How can a binder grip a largely helical surface where charged and nonpolar side chains lie side by side? This site on bacterial 2-C-methyl-D-erythritol 2,4-cyclodiphosphate synthase poses that problem: covering its nonpolar groups also strips water from lysines and glutamates, which then need partners. All structures and binding effects here are predictions, not measurements.

Target sequence: MRVGIGFDAHRFTPGRPLVLGGVTIPYPLGLAGHSDADVILHALIDALLGAAAAGDIGRYFPPGEERYKGISSLKLLEKTKAILDERGYRVVNVDAVVVLEEPWLSNYRDEMREKIATVLSMDIEEVSIKAKTTEGLGFTGRKEGIAAYSVALLEKVDGGN

Starting nanobody: EVQLVESGGGVVQPGRSLRLSCAASGFTISSYIMSWVRQAPGKGLEWIGDILTVGNTNYNPSLKSLVTISRDDSTNTLYLQMNSLRAEDTAIYYCAKEDAPPLWQFDLWGKGTLVTVSS

Backbone model:
Amino acid sequence: MRVGIGFDAHRFTPGRPLVLGGVTIPYPLGLAGHSDADVILHALIDALLGAAAAGDIGRYFPPGEERYKGISSLKLLEKTKAILDERGYRVVNVDAVVVLEEPWLSNYRDEMREKIATVLSMDIEEVSIKAKTTEGLGFTGRKEGIAAYSVALLEKVDGGN
Amino acid sequence: EVQLVESGGGVVQPGRSLRLSCAASGFTISSYIMSWVRQAPGKGLEWIGDILTVGNTNYNPSLKSLVTISRDDSTNTLYLQMNSLRAEDTAIYYCAKEDAPPLWQFDLWGKGTLVTVSS
Repeated sequence: MRVGIGFDAHRFTPGRPLVLGGVTIPYPLGLAGHSDADVILHALIDALLGAAAAGDIGRYFPPGEERYKGISSLKLLEKTKAILDERGYRVVNVDAVVVLEEPWLSNYRDEMREKIATVLSMDIEEVSIKAKTTEGLGFTGRKEGIAAYSVALLEKVDGGN
Repeated sequence: EVQLVESGGGVVQPGRSLRLSCAASGFTISSYIMSWVRQAPGKGLEWIGDILTVGNTNYNPSLKSLVTISRDDSTNTLYLQMNSLRAEDTAIYYCAKEDAPPLWQFDLWGKGTLVTVSS
């Protein structure tokens, strides 16, 4: 069993859709970044790569490359799954906390869990996503951006099944 | 044998629609990211879009309103629907299978199907 942790934060910006956990959410602002800036999936990718001791998201998907501009973070997650498969890991469970004041995410969490579970070949019951405020403290409390943490647990599957 | 075979190309009039097919054999297309790419005469490759294993589609922003990618897992076939065709859409259209990082690395290509948009 191997554990990894990931963290990511992105600032709000006008003129972009808000994408979290692979789901486009109705909101006047999106998140800034070279990809679709899905802070949940970015934190999750770092957690997965960290659990495999394979580096971080920037090692595999450098932000300065034009071909990654606007790219879906679900595509990055699928590529991460392929890295884990090549190294003989399966994903046991994942847990994420997204920190934001708004928008309200409760109606979207199950769809996020379904997309993540499908990509990572997991049962939806092995994927947890929680939303929290900071009660007005810090950059998320001032609605300047969104932050996310994720934890992932892997197990080795080669040689024994 | 592992292969991709495009079909449905030909000569079409401007303003018409066309659906291209890509039949896969030797592997399951729903297990991989599948892309459509085109090459106009004398030009480089232009990525049209892809479909992820989860079923979400992504498109080149310049083509987003003109194309739709879908797949039929029961026939192991990828589709590209193109609408409101213009002369600049004249190209060889390829389907391709993506592999692991780096992104945009295609490890299997079809031979392509020619679309000519001409009056």

Numbering runs sequentially along each chain, without an antibody scheme. Initially, binder Asp50 forms a salt bridge with target Lys75, and binder Glu98 with target Lys75 and Lys79. Each candidate modifies the current lead, the best design so far. Substituted residues are always the binder's, and the residues they contact are the target's.

## Candidate 1

We put tyrosine in place of Val54, arginine in place of Asn58 and glutamine in place of Pro102. Val54 touches Thr118 and Val119, Asn58 grazes Ser72, and Pro102 lacks a steady partner. With these substitutions, the predicted complex is far less stable. No reliable pose emerges to reveal why.

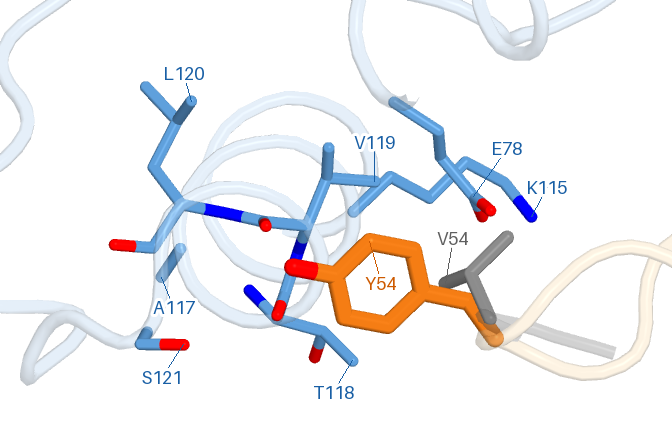
Tyrosine (orange) in place of Val54 (gray), overlaid on the earlier pose near target Glu78, Thr118 and Val119 (blue). Each close-up shows one of several predicted models, with close polar atoms joined by dashes; the description keeps to bonds found in a majority of the models.

## Candidate 2

Next come glutamine in place of Ile33, which touches Lys75 and Glu78, and tyrosine in place of Trp104, which touches Arg67 and Ile71. The pair greatly weakens predicted binding. The binder's placement is too uncertain to explain this, and the starting design remains the current lead.

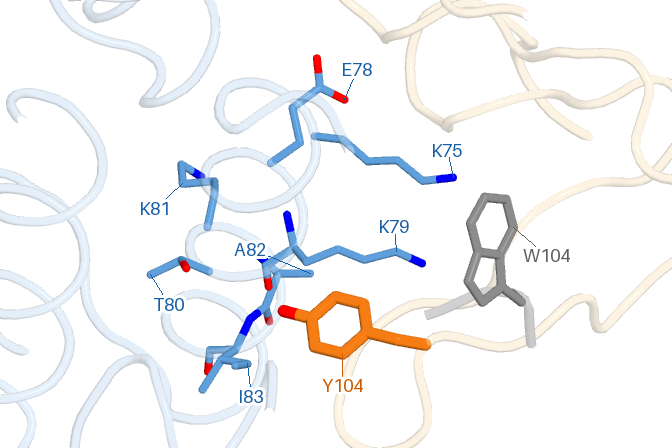
Tyrosine in place of Trp104, overlaid on the earlier pose with target Lys75, Glu78 and Lys79.

## Candidate 3

Lysine goes in place of Pro102, a CDR3 residue without lasting contacts. The predicted verdict for binding is improvement, and Lys102 is carried forward. Its backbone and that of binder Ala100 now hydrogen-bond to target Lys79, while binder Pro101 reaches target Glu86. Removing proline's constraint probably lets the loop settle, which may matter more than the added charge.

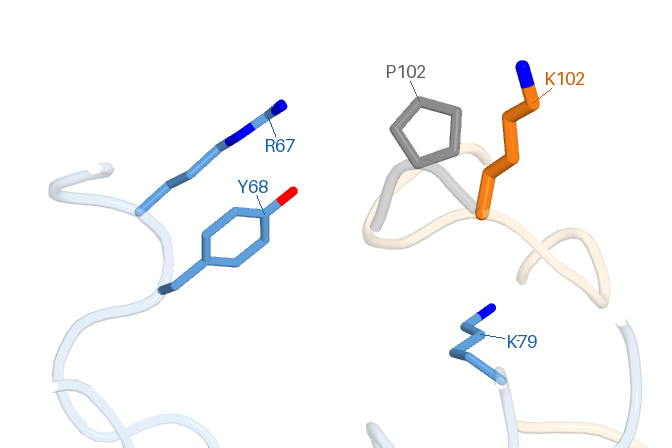
Lysine in place of Pro102, with target Arg67, Tyr68 and Lys79.

## Candidate 4

This candidate has leucine in place of Ile33, valine in place of Ala100 and proline in place of Trp104. Ile33 meets Lys75 and Glu78, Ala100's backbone binds Lys79, and Trp104 touches Arg67. Modelled binding deteriorates sharply. No dependable pose results; proline might distort CDR3, but its effect is not isolated.

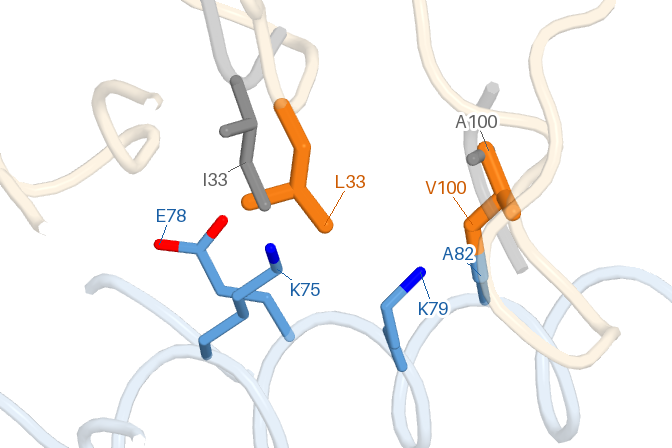
Leucine in place of Ile33 and valine in place of Ala100, with target Lys75, Glu78 and Lys79.

## Candidate 5

Consider tyrosine in place of Leu52, tryptophan in place of Asn56 and glutamine in place of Lys102. Leu52 touches Leu74 and Lys75, Asn56 contacts Leu74 and Lys115, and Lys102's backbone binds Lys79. The complex is expected to be much less stable. Its geometry is uncertain, though two new rings could crowd CDR2.

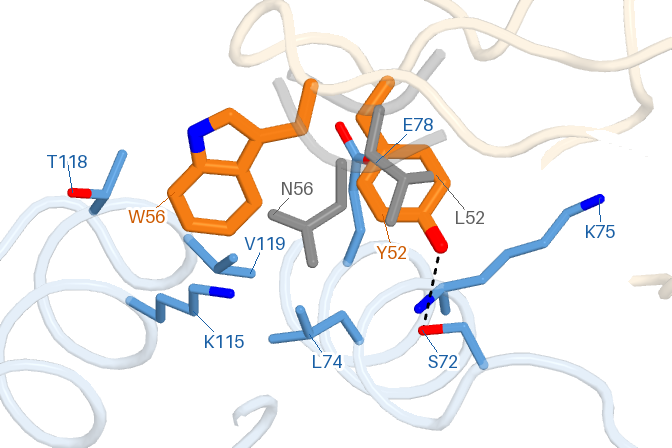
Tyrosine in place of Leu52 and tryptophan in place of Asn56, with target Leu74, Lys75 and Lys115.

## Candidate 6

Valine in place of Leu52 shortens the side chain lying against Leu74 and Lys75. This greatly weakens computed binding. Valine keeps only Lys75, and although binder Asn58 gains contact with Ser72, binder Val54 loses its backbone hydrogen bond to Glu78. Leucine's reach apparently helps seat the surrounding loop.

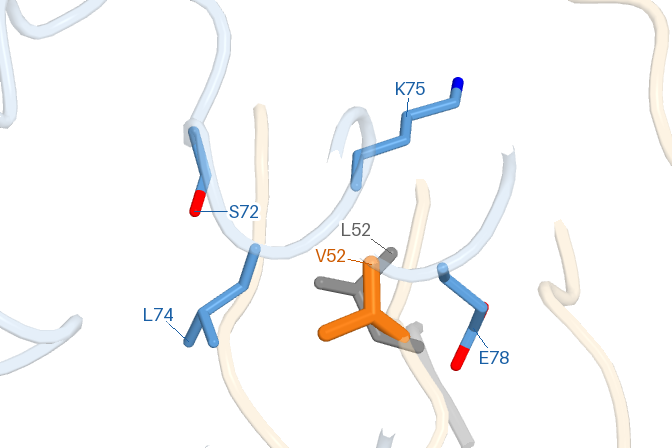
Valine in place of Leu52, with target Ser72, Leu74, Lys75 and Glu78.

## Candidate 7

We put leucine in place of Ile33 and proline in place of Thr53. Both original residues touch Glu78, with Thr53 hydrogen-bonding through backbone and side chain. The predicted verdict is severe impairment, with no trustworthy pose. Proline lacks both of threonine's hydrogen-bond donors, a plausible cause, though leucine may contribute.

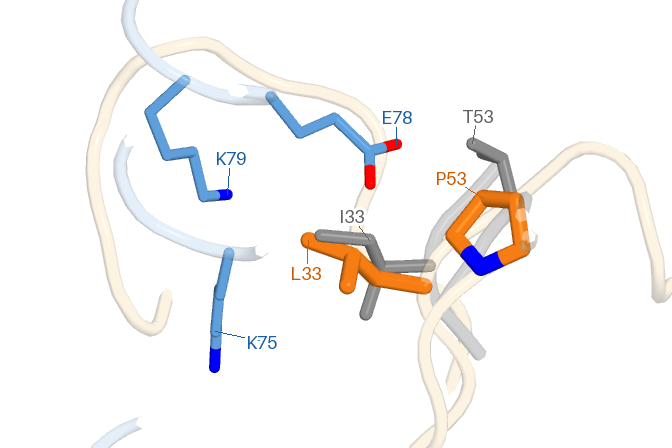
Leucine in place of Ile33 and proline in place of Thr53, with target Lys75, Glu78 and Lys79.

## Candidate 8

Tyrosine in place of Val54 now appears alone, at the contact with Thr118 and Val119. Predicted binding deteriorates steeply. New contacts cannot be assigned, but the ring is probably too large here.

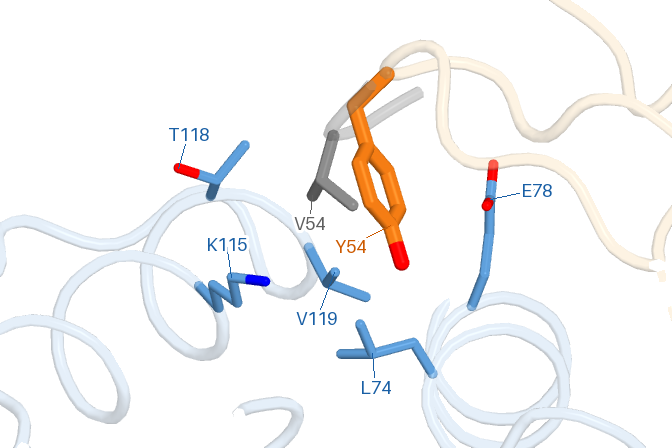
Tyrosine in place of Val54, with target Glu78, Thr118 and Val119.

## Candidate 9

Take alanine in place of Leu52, aspartate in place of Glu98 and tyrosine in place of Lys102. Leu52 covers Leu74 and Lys75, Glu98 pairs with Lys75 and Lys79, and Lys102's backbone binds Lys79. The modelled complex is far less stable and poorly defined. The shorter side chains at 52 and 98 may miss their partners.

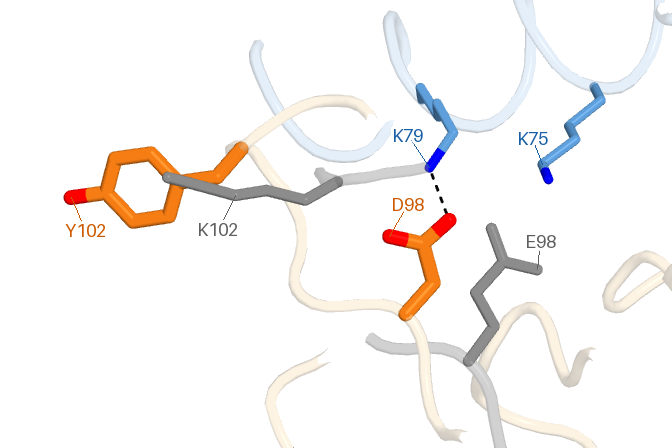
Aspartate in place of Glu98 and tyrosine in place of Lys102, with target Lys75 and Lys79.

## Candidate 10

Arginine goes in place of Val54, the neighbour of Thr118 and Val119. The substitution drastically weakens predicted binding, leaving the pose unresolved. A long, charged side chain likely suits this compact, largely nonpolar contact poorly.

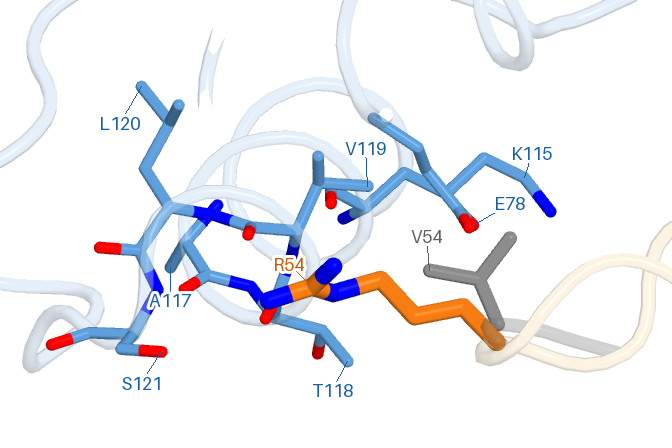
Arginine in place of Val54, overlaid on the earlier pose near target Glu78, Thr118 and Val119.

## Candidate 11

Methionine in place of Asp50 accompanies lysine in place of Leu52. Both original residues contact Lys75, and Leu52 also touches Leu74. The computed verdict is major impairment, without a credible pose. Removing a salt bridge while adding positive charge could repel target Lys75.

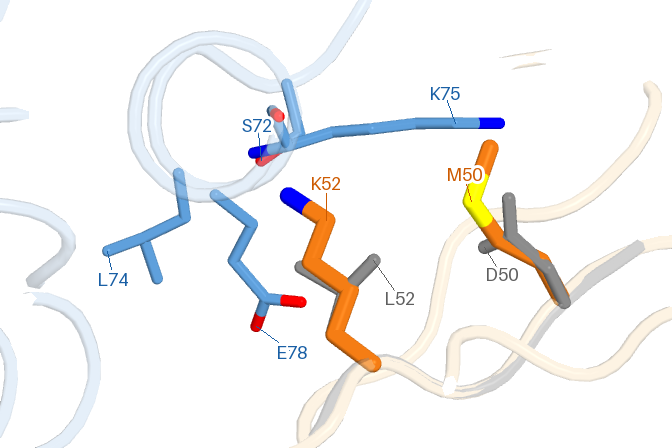
Methionine in place of Asp50 and lysine in place of Leu52, overlaid on the earlier pose near target Leu74 and Lys75.

## Candidate 12

Here we have isoleucine in place of Leu52, leucine in place of Val54 and tryptophan in place of Asn56. The original trio's partners include Leu74, Lys115, Thr118 and Val119. Expected binding deteriorates greatly. The placement is unreliable, so altered branching and tryptophan's bulk both remain suspects.

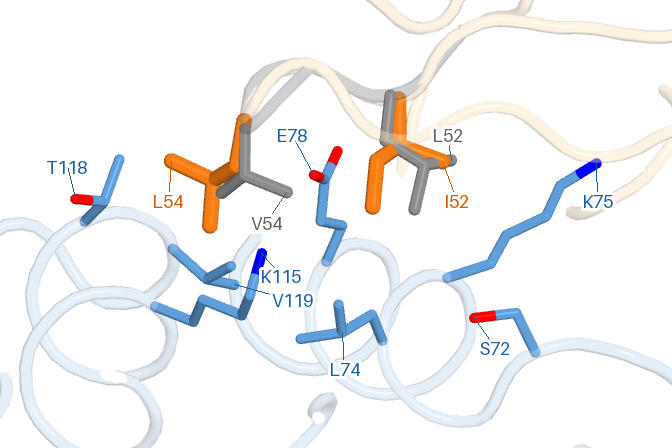
Isoleucine in place of Leu52 and leucine in place of Val54, overlaid on the earlier pose near target Leu74, Thr118 and Val119.

## Candidate 13

Phenylalanine goes in place of both Leu52 and Ala100, and lysine in place of Pro101. Leu52 meets Leu74 and Lys75, Ala100 binds Lys79, and Pro101 touches Glu86. The predicted complex is much less stable. No clear arrangement survives to identify the cause.

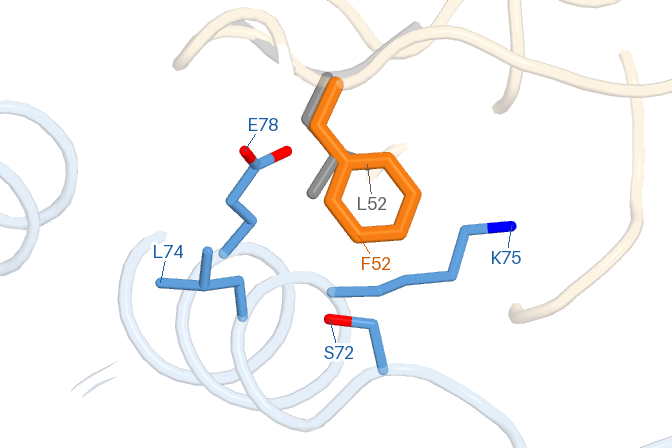
Phenylalanine in place of Leu52, with target Leu74 and Lys75.

## Candidate 14

We put glycine in place of Val54 and asparagine in place of Leu103. Val54 touches Thr118 and Val119, while Leu103 nestles among Phe61, Tyr68, Ile71, Lys75 and Lys79. The pair severely weakens modelled binding. The pose is doubtful, but lost nonpolar packing is a reasonable explanation.

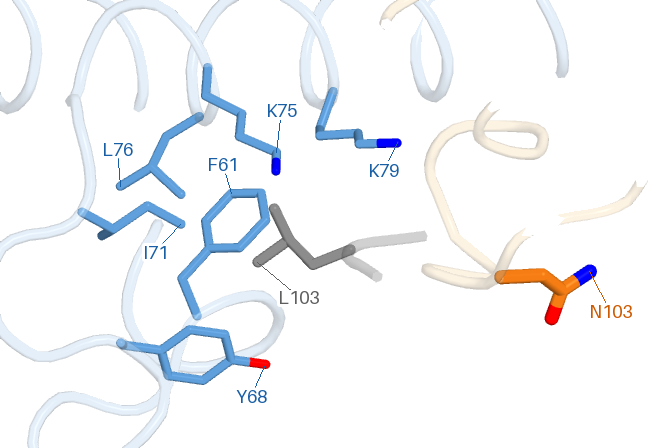
Asparagine in place of Leu103, overlaid on the earlier pose near target Phe61, Tyr68 and Ile71.

## Candidate 15

Glutamine in place of Ile33 and tyrosine in place of Trp104 appear again. In the current lead, Ile33 touches Lys75 and Glu78, and Trp104 touches Arg67. The predicted verdict is improvement, and both are kept.

Gln33 hydrogen-bonds to target Glu78 and to the backbone and side chain of Lys75, while Tyr104 rests against Tyr68, Ile71 and Lys75. An amide plausibly suits those charged neighbours, though either substitution could drive the gain. Only Lys102 distinguishes this design from candidate 2, suggesting that the pair's value depends on how CDR3 is arranged.

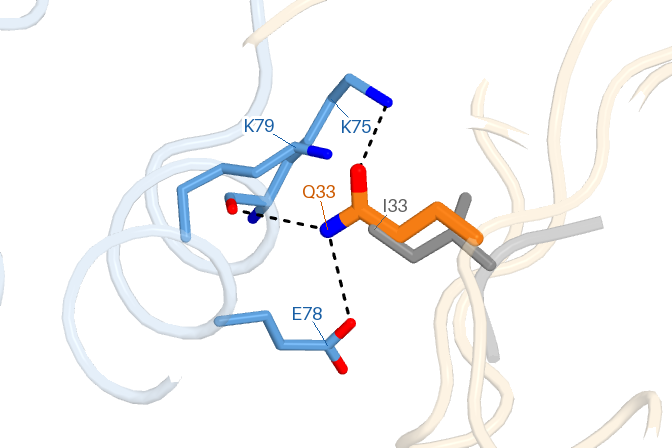
Glutamine in place of Ile33, with target Lys75, Glu78 and Lys79.

## Candidate 16

Take isoleucine in place of Val54, threonine in place of Pro101 and phenylalanine in place of Tyr104. Val54 touches Thr118 and Val119; Pro101 meets Ala82 and Glu86; Tyr104 covers Tyr68, Ile71 and Lys75. The complex is predicted to be more stable, and all three are kept.

Ile54 preserves valine's contacts, Thr101 adds target Ile83, and Phe104 adds target Arg67. Binder Asn58 engages Ile71 and Ser72, while binder Asn56 releases Leu74 and Lys115. Broader packing may explain the gain, but no substitution earns individual credit.

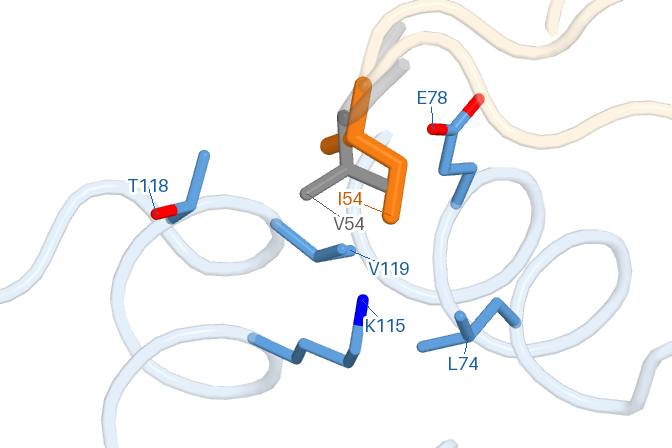
Isoleucine in place of Val54, with target Glu78, Thr118 and Val119.

## What the target asks of a binder

Candidate 16 is the best overall, with far better predicted binding than the start. It carries Gln33, Ile54, Thr101, Lys102 and Phe104.

Final sequence: EVQLVESGGGVVQPGRSLRLSCAASGFTISSYQMSWVRQAPGKGLEWIGDILTIGNTNYNPSLKSLVTISRDDSTNTLYLQMNSLRAEDTAIYYCAKEDATKLFQFDLWGKGTLVTVSS

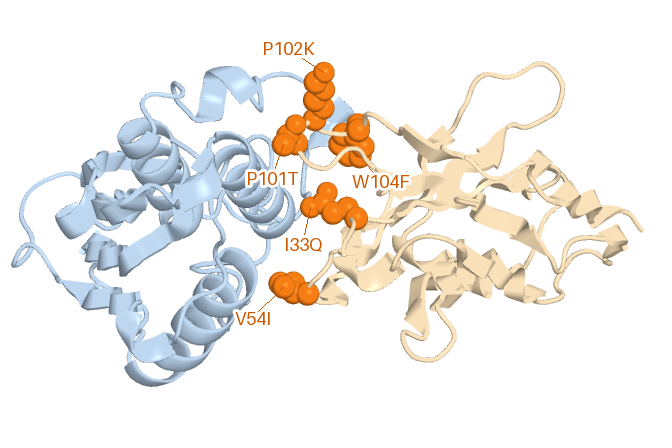
The final complex, with the target pale blue, the binder pale orange and side chains that differ from the start as orange spheres.

The predictions favor a polar centre with nonpolar flanks. At the centre, target Lys75, Glu78 and Lys79 are served by binder acids at 50 and 98, an amide at 33 and threonine's hydrogen-bond donors at 53.

On one flank, they favor leucine at 52, reaching target Leu74, and a beta-branched valine or isoleucine at 54, against target Thr118 and Val119. On the other, leucine at 103 and a single aromatic ring at 104 cover the patch around target Phe61, Tyr68 and Ile71. The choices at 33 and 104 pay off only after lysine replaces proline at 102.

The clearest things to avoid are valine at 52 and tyrosine or arginine at 54, each predicted to be very damaging alone. Changing binder Asp50, Thr53, Glu98 or Leu103 also looks risky, although that evidence comes only from combined substitutions.